The target is a polymerase beta nucleotidyltransferase domain-containing protein from Halovivax.

Target sequence: MEPPAETTHRRAAAAFGRSVRDRFDDELEAIHLFGSVVRREERGVDSDVDLLVVLSDDADESRVTEEIRTIAYDIELDYGVVLSLVIRTQSALERDRNQPFVRTVTRTGQTLYG

The starting binder, 71 residues long: DRRRAEQKLRALRELYRELAAQLYELRFQMYSPDPGNPEKQEEFEAEIRELRRQAREVLKKIRALKREMAA

The predicted pose of the binder on its target:
Amino acid sequence: MEPPAETTHRRAAAAFGRSVRDRFDDELEAIHLFGSVVRREERGVDSDVDLLVVLSDDADESRVTEEIRTIAYDIELDYGVVLSLVIRTQSALERDRNQPFVRTVTRTGQTLYG
Amino acid sequence: DRRRAEQKLRALRELYRELAAQLYELRFQMYSPDPGNPEKQEEFEAEIRELRRQAREVLKKIRALKREMAA
């Protein structure tokens, strides 16, 4: 059976991951894709790409977050999809590991980097 | 008018960035340690859904306008 064609959403996620990794590899711990795109669900018109970006605790969080959102904006324009970002430091995620959101991403998400 | 199209594109891009910033902040608040009562949670979710809809519509307008300007 032929694999399904890669969606515009998955291509946008991959391009995002490459751009962020290329720019911030020393300040980046991981990038995870989650939500409906991972499950290949086609529910109504919801076509957002949900992404969790995990920063090193050493990162200049404010600066890196602003630059990552700028990269996302360029990807959104190029691919015509909305990227919904959640950006957290590694220690903040570990502190909150039992929260439903964090458990869902770690259990069911797809790792693009890390 | 080319000049008018460029002004409209600039305005749409600004609007999109504002919507994206609001969406980012709202998702950050929704995952905070104190989620509040159930009615507040439903309000967050409804607001996020509406902002996503608006952002998608603006993004479509930006891309359509860019195609017209390139033609």

The site spanned target helices, strands and loops, mixing hydrophobic residues such as Leu77 and Val86 with charged ones such as Asp50 and Arg88. Two binder helices lay against it. Every structure and every verdict on binding here was computed, not measured.

## Mutant 1: Tyr16

Relative to the starting design, changing tyrosine 16 to glutamate sharply weakened the predicted association. On the binder's first helix, the tyrosine had packed against the target's Tyr73 and Glu76 and hydrogen-bonded to the latter. Losing the ring and placing acid beside acid probably both hurt, though no reliable pose emerged to confirm it.

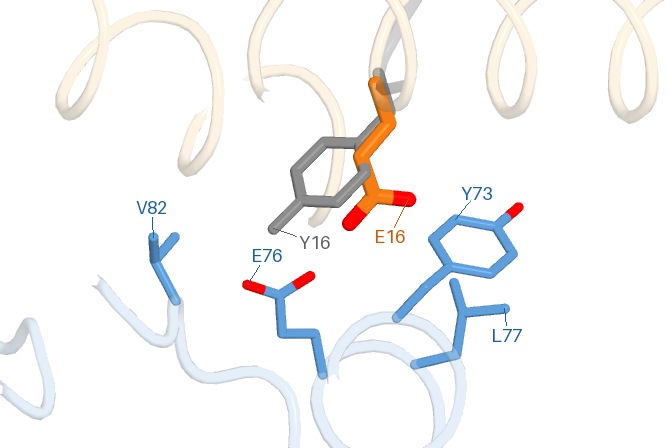
Tyrosine 16 to glutamate, overlaid on the earlier pose near Tyr73 and Glu76, with the old side chain gray, the new one orange and target residues blue. The close-ups each come from a single predicted structure, whose polar contacts are dashed; the text goes by what most predictions agree on, which may be fewer bonds.

## Mutant 2: Phe28 and Tyr31

With phenylalanine 28 changed to aspartate and tyrosine 31 to alanine, predicted affinity rose. Phe28 had simply rested against the target's Arg88, whereas aspartate formed a salt bridge and a backbone hydrogen bond with it. Ala31 still reached the target's Val86 and Phe101. The charge pairing was a plausible cause, but neither edit was tested alone. This became the parent sequence.

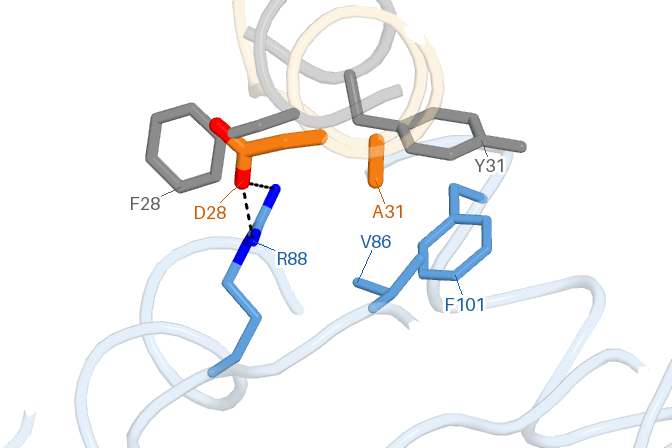
Phenylalanine 28 to aspartate and tyrosine 31 to alanine, near target Val86, Arg88 and Phe101.

## Mutant 3: Ala21 and Tyr24

In this model, changing alanine 21 to aspartate and tyrosine 24 to glycine appeared to leave the binder far worse at binding. Ala21 had only grazed the target's Arg69, while Tyr24 covered Arg69, Leu85 and Ile87. The mutant could not be placed confidently. Glycine removes that packing and destabilizes helices, making it the likelier culprit.

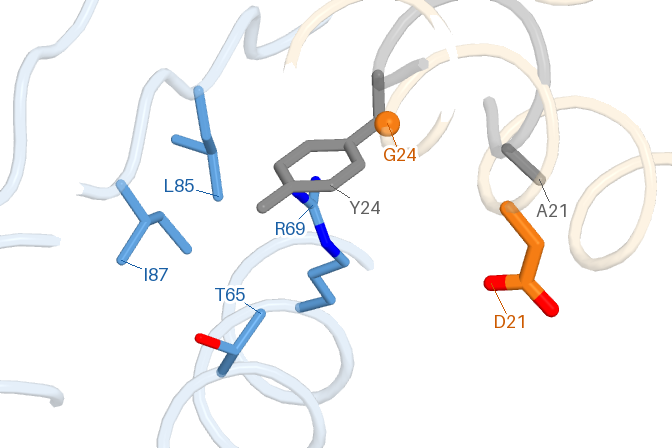
Alanine 21 to aspartate and tyrosine 24 to glycine, near target Arg69, Leu85 and Ile87.

## Mutant 4: Ala55

As I read the prediction, alanine 55 to proline was a loss for binding. A faint contact between the binder's second helix and the target's Val82 disappeared, although the binder's Arg56 and Lys60 picked up target Val45. Proline may have distorted the helix.

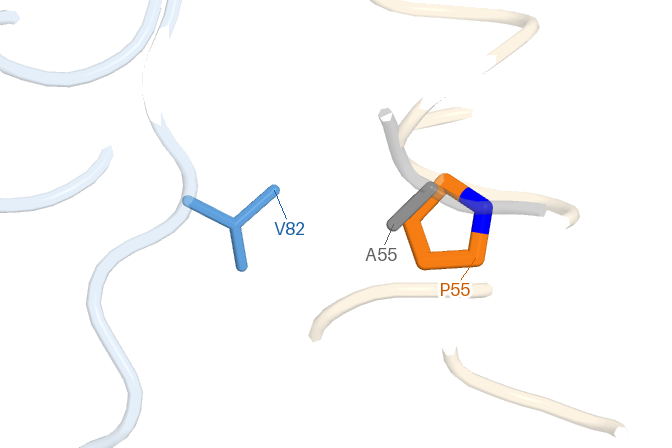
Alanine 55 to proline, beside target Val82.

## Mutant 5: Arg17 and Tyr24

Relative to the parent sequence, arginine 17 to tyrosine with tyrosine 24 to tryptophan weakened the modelled association. Position 17 still leaned on the target's Tyr73. Tryptophan kept the target's Arg69 and Leu85 but traded Ile87 for Thr65, so the larger ring may have fitted less well.

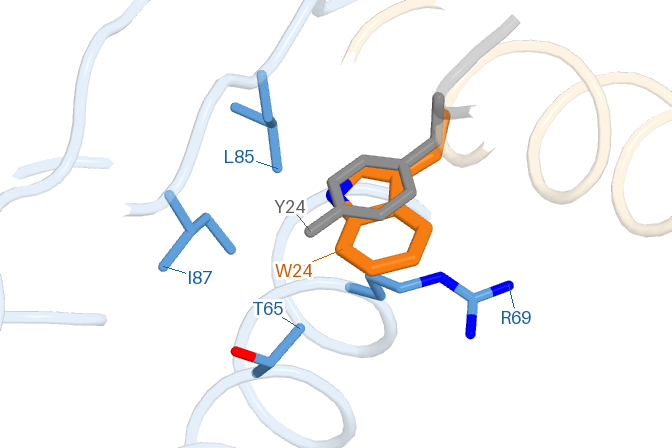
Tyrosine 24 to tryptophan, among target Thr65, Arg69, Leu85 and Ile87.

## Mutant 6: Pro33

Changing proline 33 to serine cost a great deal of predicted affinity. The proline, in the loop between the binder's helices, had touched the target's Asp96, and the mutant had no dependable pose. That contact hardly explained the drop; perhaps proline's rigidity held the loop in shape.

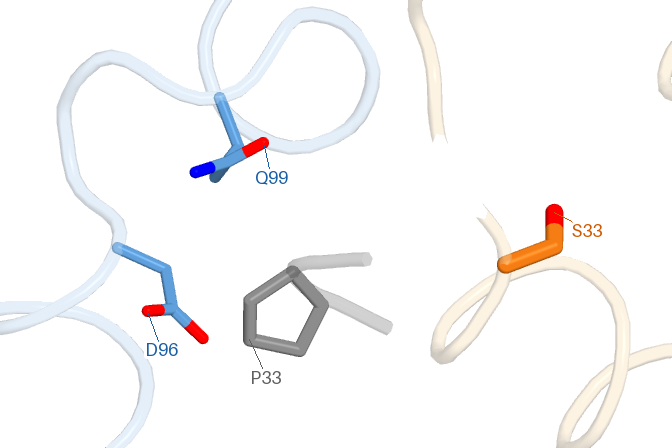
Proline 33 to serine, overlaid on the earlier pose near target Asp96 and Gln99.

## Mutant 7: Ala55

In the model, alanine 55 to asparagine seemed to make a much poorer binder. Alanine had just brushed the target's Val82, and no convincing complex emerged with asparagine. Its polar amide probably suited that hydrophobic neighbor badly, and it is also a weak helix former.

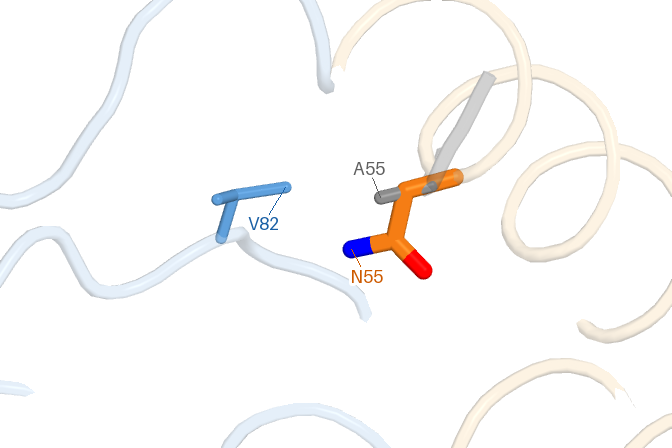
Alanine 55 to asparagine, beside target Val82.

## Mutant 8: Ala31

The way I see it, alanine 31 to isoleucine was a non-event for predicted binding. Isoleucine kept the target's Val86 and Phe101 and added Arg88, while the binder's Pro33 lost target Asp96. There was apparently room for more bulk but little reward, and alanine stayed.

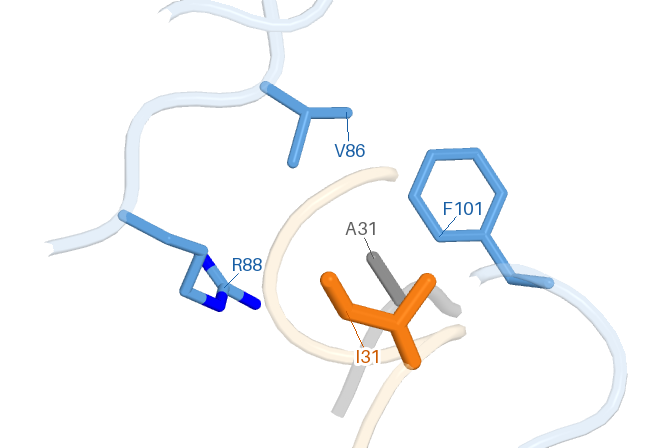
Alanine 31 to isoleucine, near target Val86, Arg88 and Phe101.

## Mutant 9: Leu59 and Arg63

Against the parent sequence, changing both leucine 59 and arginine 63 to histidine greatly weakened the computed association. Leu59 had nestled against the target's Leu77, Gly80 and Val81, and Arg63 had hydrogen-bonded to the backbone of Leu77 and Asp78. The pose became uncertain. Histidine is more polar than leucine and shorter than arginine, so either edit could have contributed.

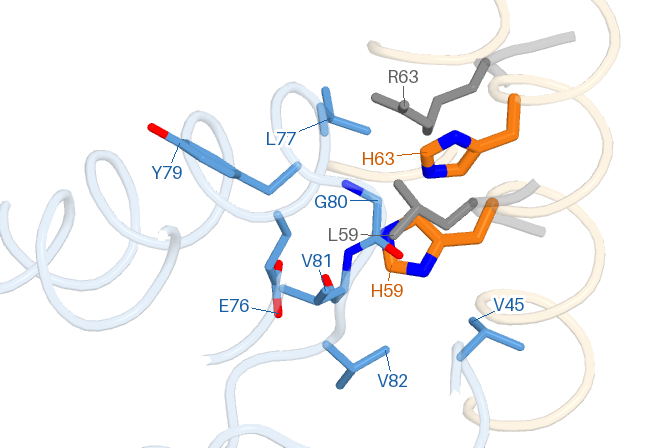
Leucine 59 and arginine 63 to histidine, near target Leu77, Gly80 and Val81.

## Mutant 10: Ala20

As a result of changing alanine 20 to isoleucine, much predicted affinity was lost. Alanine had made only glancing contact with the target's Arg69, and the mutant found no trustworthy pose. A branched side chain may have crowded this stretch of helix, though the contacts did not show it.

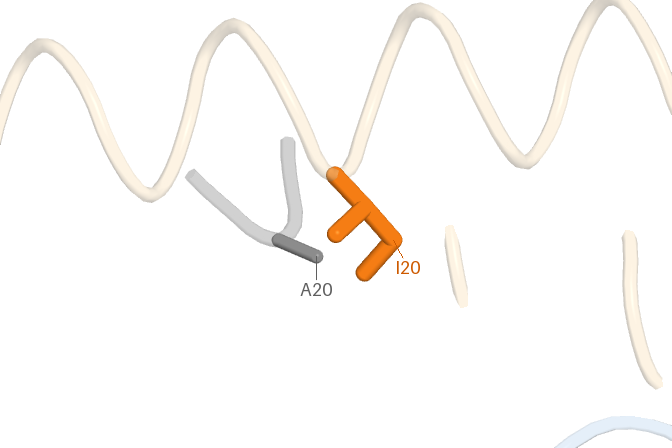
Alanine 20 to isoleucine, with no target residue close enough to draw.

## Mutant 11: Arg27

In this model, arginine 27 to methionine appeared to improve binding. Arginine had a salt bridge to the target's Asp50 and a hydrogen bond to Ser84; methionine instead packed against Ser84 and Val86. The binder's Arg52 now hydrogen-bonded to Ser84, and its Ala55 settled against target Val82. A flexible nonpolar chain probably suited this strand better than a charge that is costly to bury. This became the parent sequence.

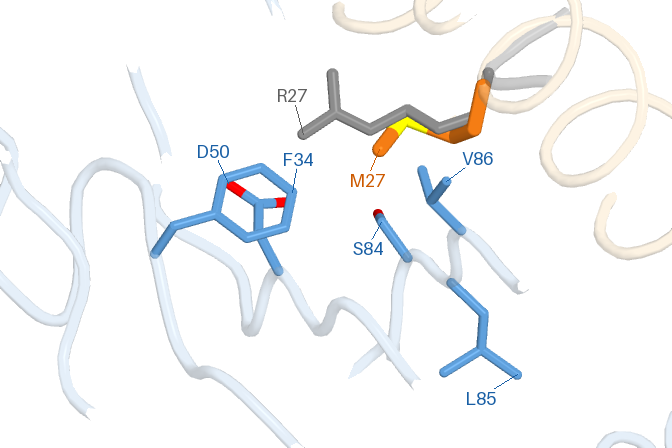
Arginine 27 to methionine, near target Asp50, Ser84 and Val86.

## Mutant 12: Ala21 and Ala55

To my eye, alanine 21 to aspartate with alanine 55 to tyrosine was a heavy predicted loss. Asp21 found no lasting partner. Tyrosine kept the target's Val82 and hydrogen-bonded to Glu76, but the binder shifted, pulling its Tyr24 off target Leu85 and Ile87 and its Met27 off Ser84. The rigid ring may have levered it out of place.

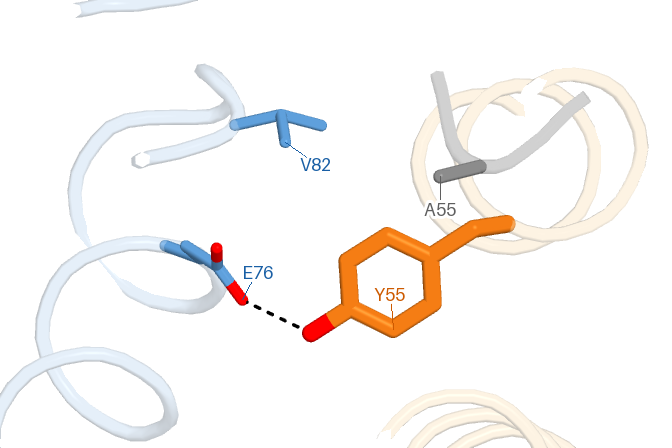
Alanine 55 to tyrosine, near target Glu76 and Val82.

## Mutant 13: Tyr16, Arg17, Ala21 and Arg63

Relative to the parent sequence, tyrosine 16 to glutamate, arginine 17 to tyrosine, alanine 21 to glycine and arginine 63 to alanine together left the predicted association about the same. Glu16 sat near the like-charged target Glu76, but both it and Tyr17 packed on target Tyr73. Gly21 still skimmed target Arg69, and position 63 lost its hydrogen bonds.

New contacts, from the binder's Arg13 to target Tyr73 and its Leu59 to target Val82, may have compensated. The cost of Glu16 evidently depended on the surrounding sequence. These edits were not kept.

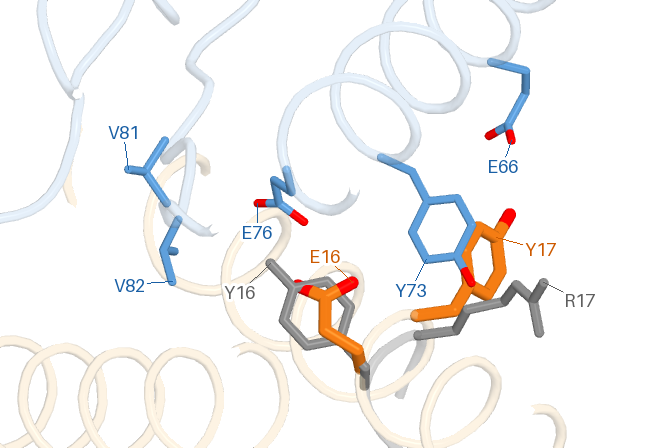
Tyrosine 16 to glutamate and arginine 17 to tyrosine, near target Tyr73 and Glu76.

## Mutant 14: Arg13, Ala21, Gln41 and Ala55

Changing arginine 13 to glutamate, alanine 21 to aspartate, glutamine 41 to isoleucine and alanine 55 to methionine brought a gain in predicted affinity. Faint contacts at 13 and 21 became a hydrogen bond to the target's Tyr73 and a salt bridge to its Arg69. Met55 lay against target Val82, and position 41 remained off the interface.

Some contacts went, including the binder's Ile62 on target Leu77. No single edit could be credited, but Asp21 had appeared in two losing mutants, which suggested that its companions mattered. This became the parent sequence.

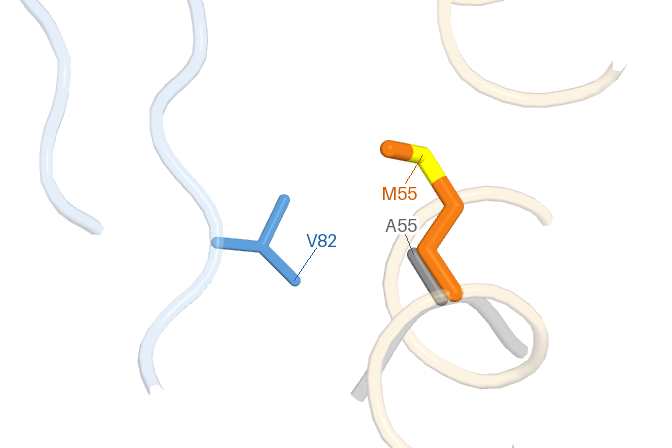
Alanine 55 to methionine, beside target Val82.

## Mutant 15: Ala20

In the model, alanine 20 to proline left the binder looking far worse at binding. A backbone hydrogen bond with the target's Arg69 vanished, and the binder's Met27, Asp28 and Ala31 each lost a contact too. Damage that far along suggested a disturbed first helix.

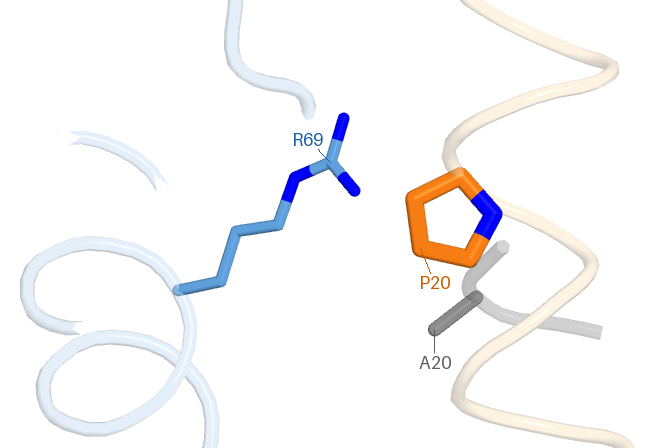
Alanine 20 to proline, near target Arg69.

## Mutant 16: Ala31

On my reading, alanine 31 to phenylalanine made no real difference to predicted binding. The ring kept the target's Val86 and Phe101 and also reached Phe34, Leu52, Val102 and Val105. The contacts did not explain why so much hydrophobic packing earned nothing. Alanine stayed.

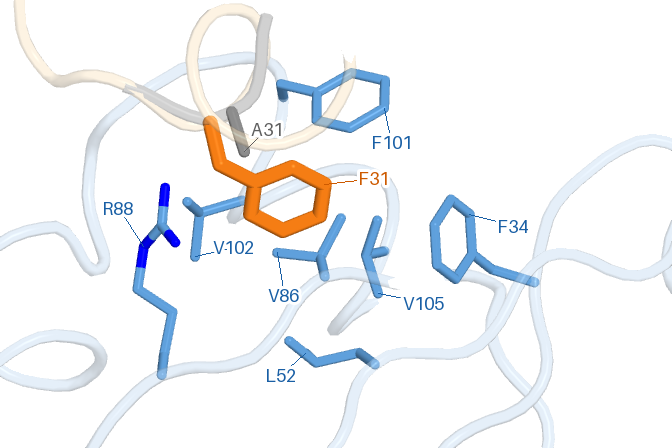
Alanine 31 to phenylalanine, among target Phe34, Leu52, Val86, Phe101, Val102 and Val105.

## What the predictions favor

The best design was mutant 14, which also carried the edits from mutants 2 and 11. It was predicted to bind far better than the start, with a confidently modelled interface.

Final sequence: DRRRAEQKLRALEELYRELADQLYELMDQMASPDPGNPEKIEEFEAEIRELRRQMREVLKKIRALKREMAA

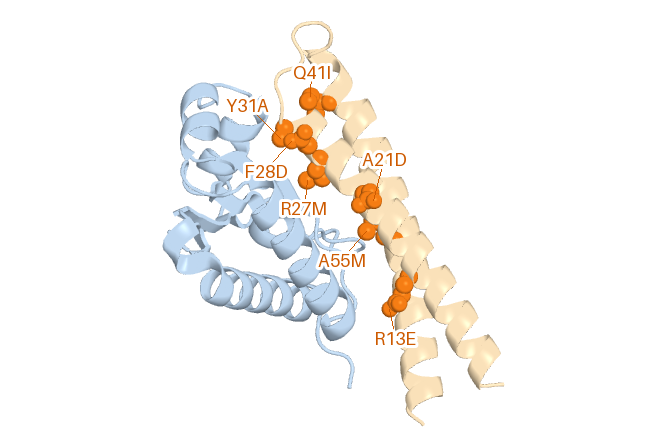
The final complex, with the target pale blue, the binder pale orange and side chains that differ from the start as orange spheres.

On the binder's first helix, the predictions favored tyrosine at 24, over the target's Arg69 and Ile87, and methionine at 27, over its Ser84 and Val86. Aspartates at 21 and 28 paired with target Arg69 and Arg88, and Glu13 hydrogen-bonded to target Tyr73, though all three arrived alongside other edits. Tyrosine was the safer choice at 16, while 31 accepted small or large hydrophobic side chains.

On the second helix, the favored design kept Leu59 against target Leu77 and Val81, and Arg52 and Arg56 facing the target's Asp46, Asp48 and Asp50. Position 55 did best with alanine or flexible methionine against target Val82.

The predictions argued against proline within either helix, replacing the loop's Pro33 with serine, bulk at 20, and asparagine or tyrosine at 55. Mutants with glycine or tryptophan at 24, or histidines at 59 and 63, also fared poorly. Extra contacts were no guarantee of better predicted binding, particularly when they displaced the first helix's packing.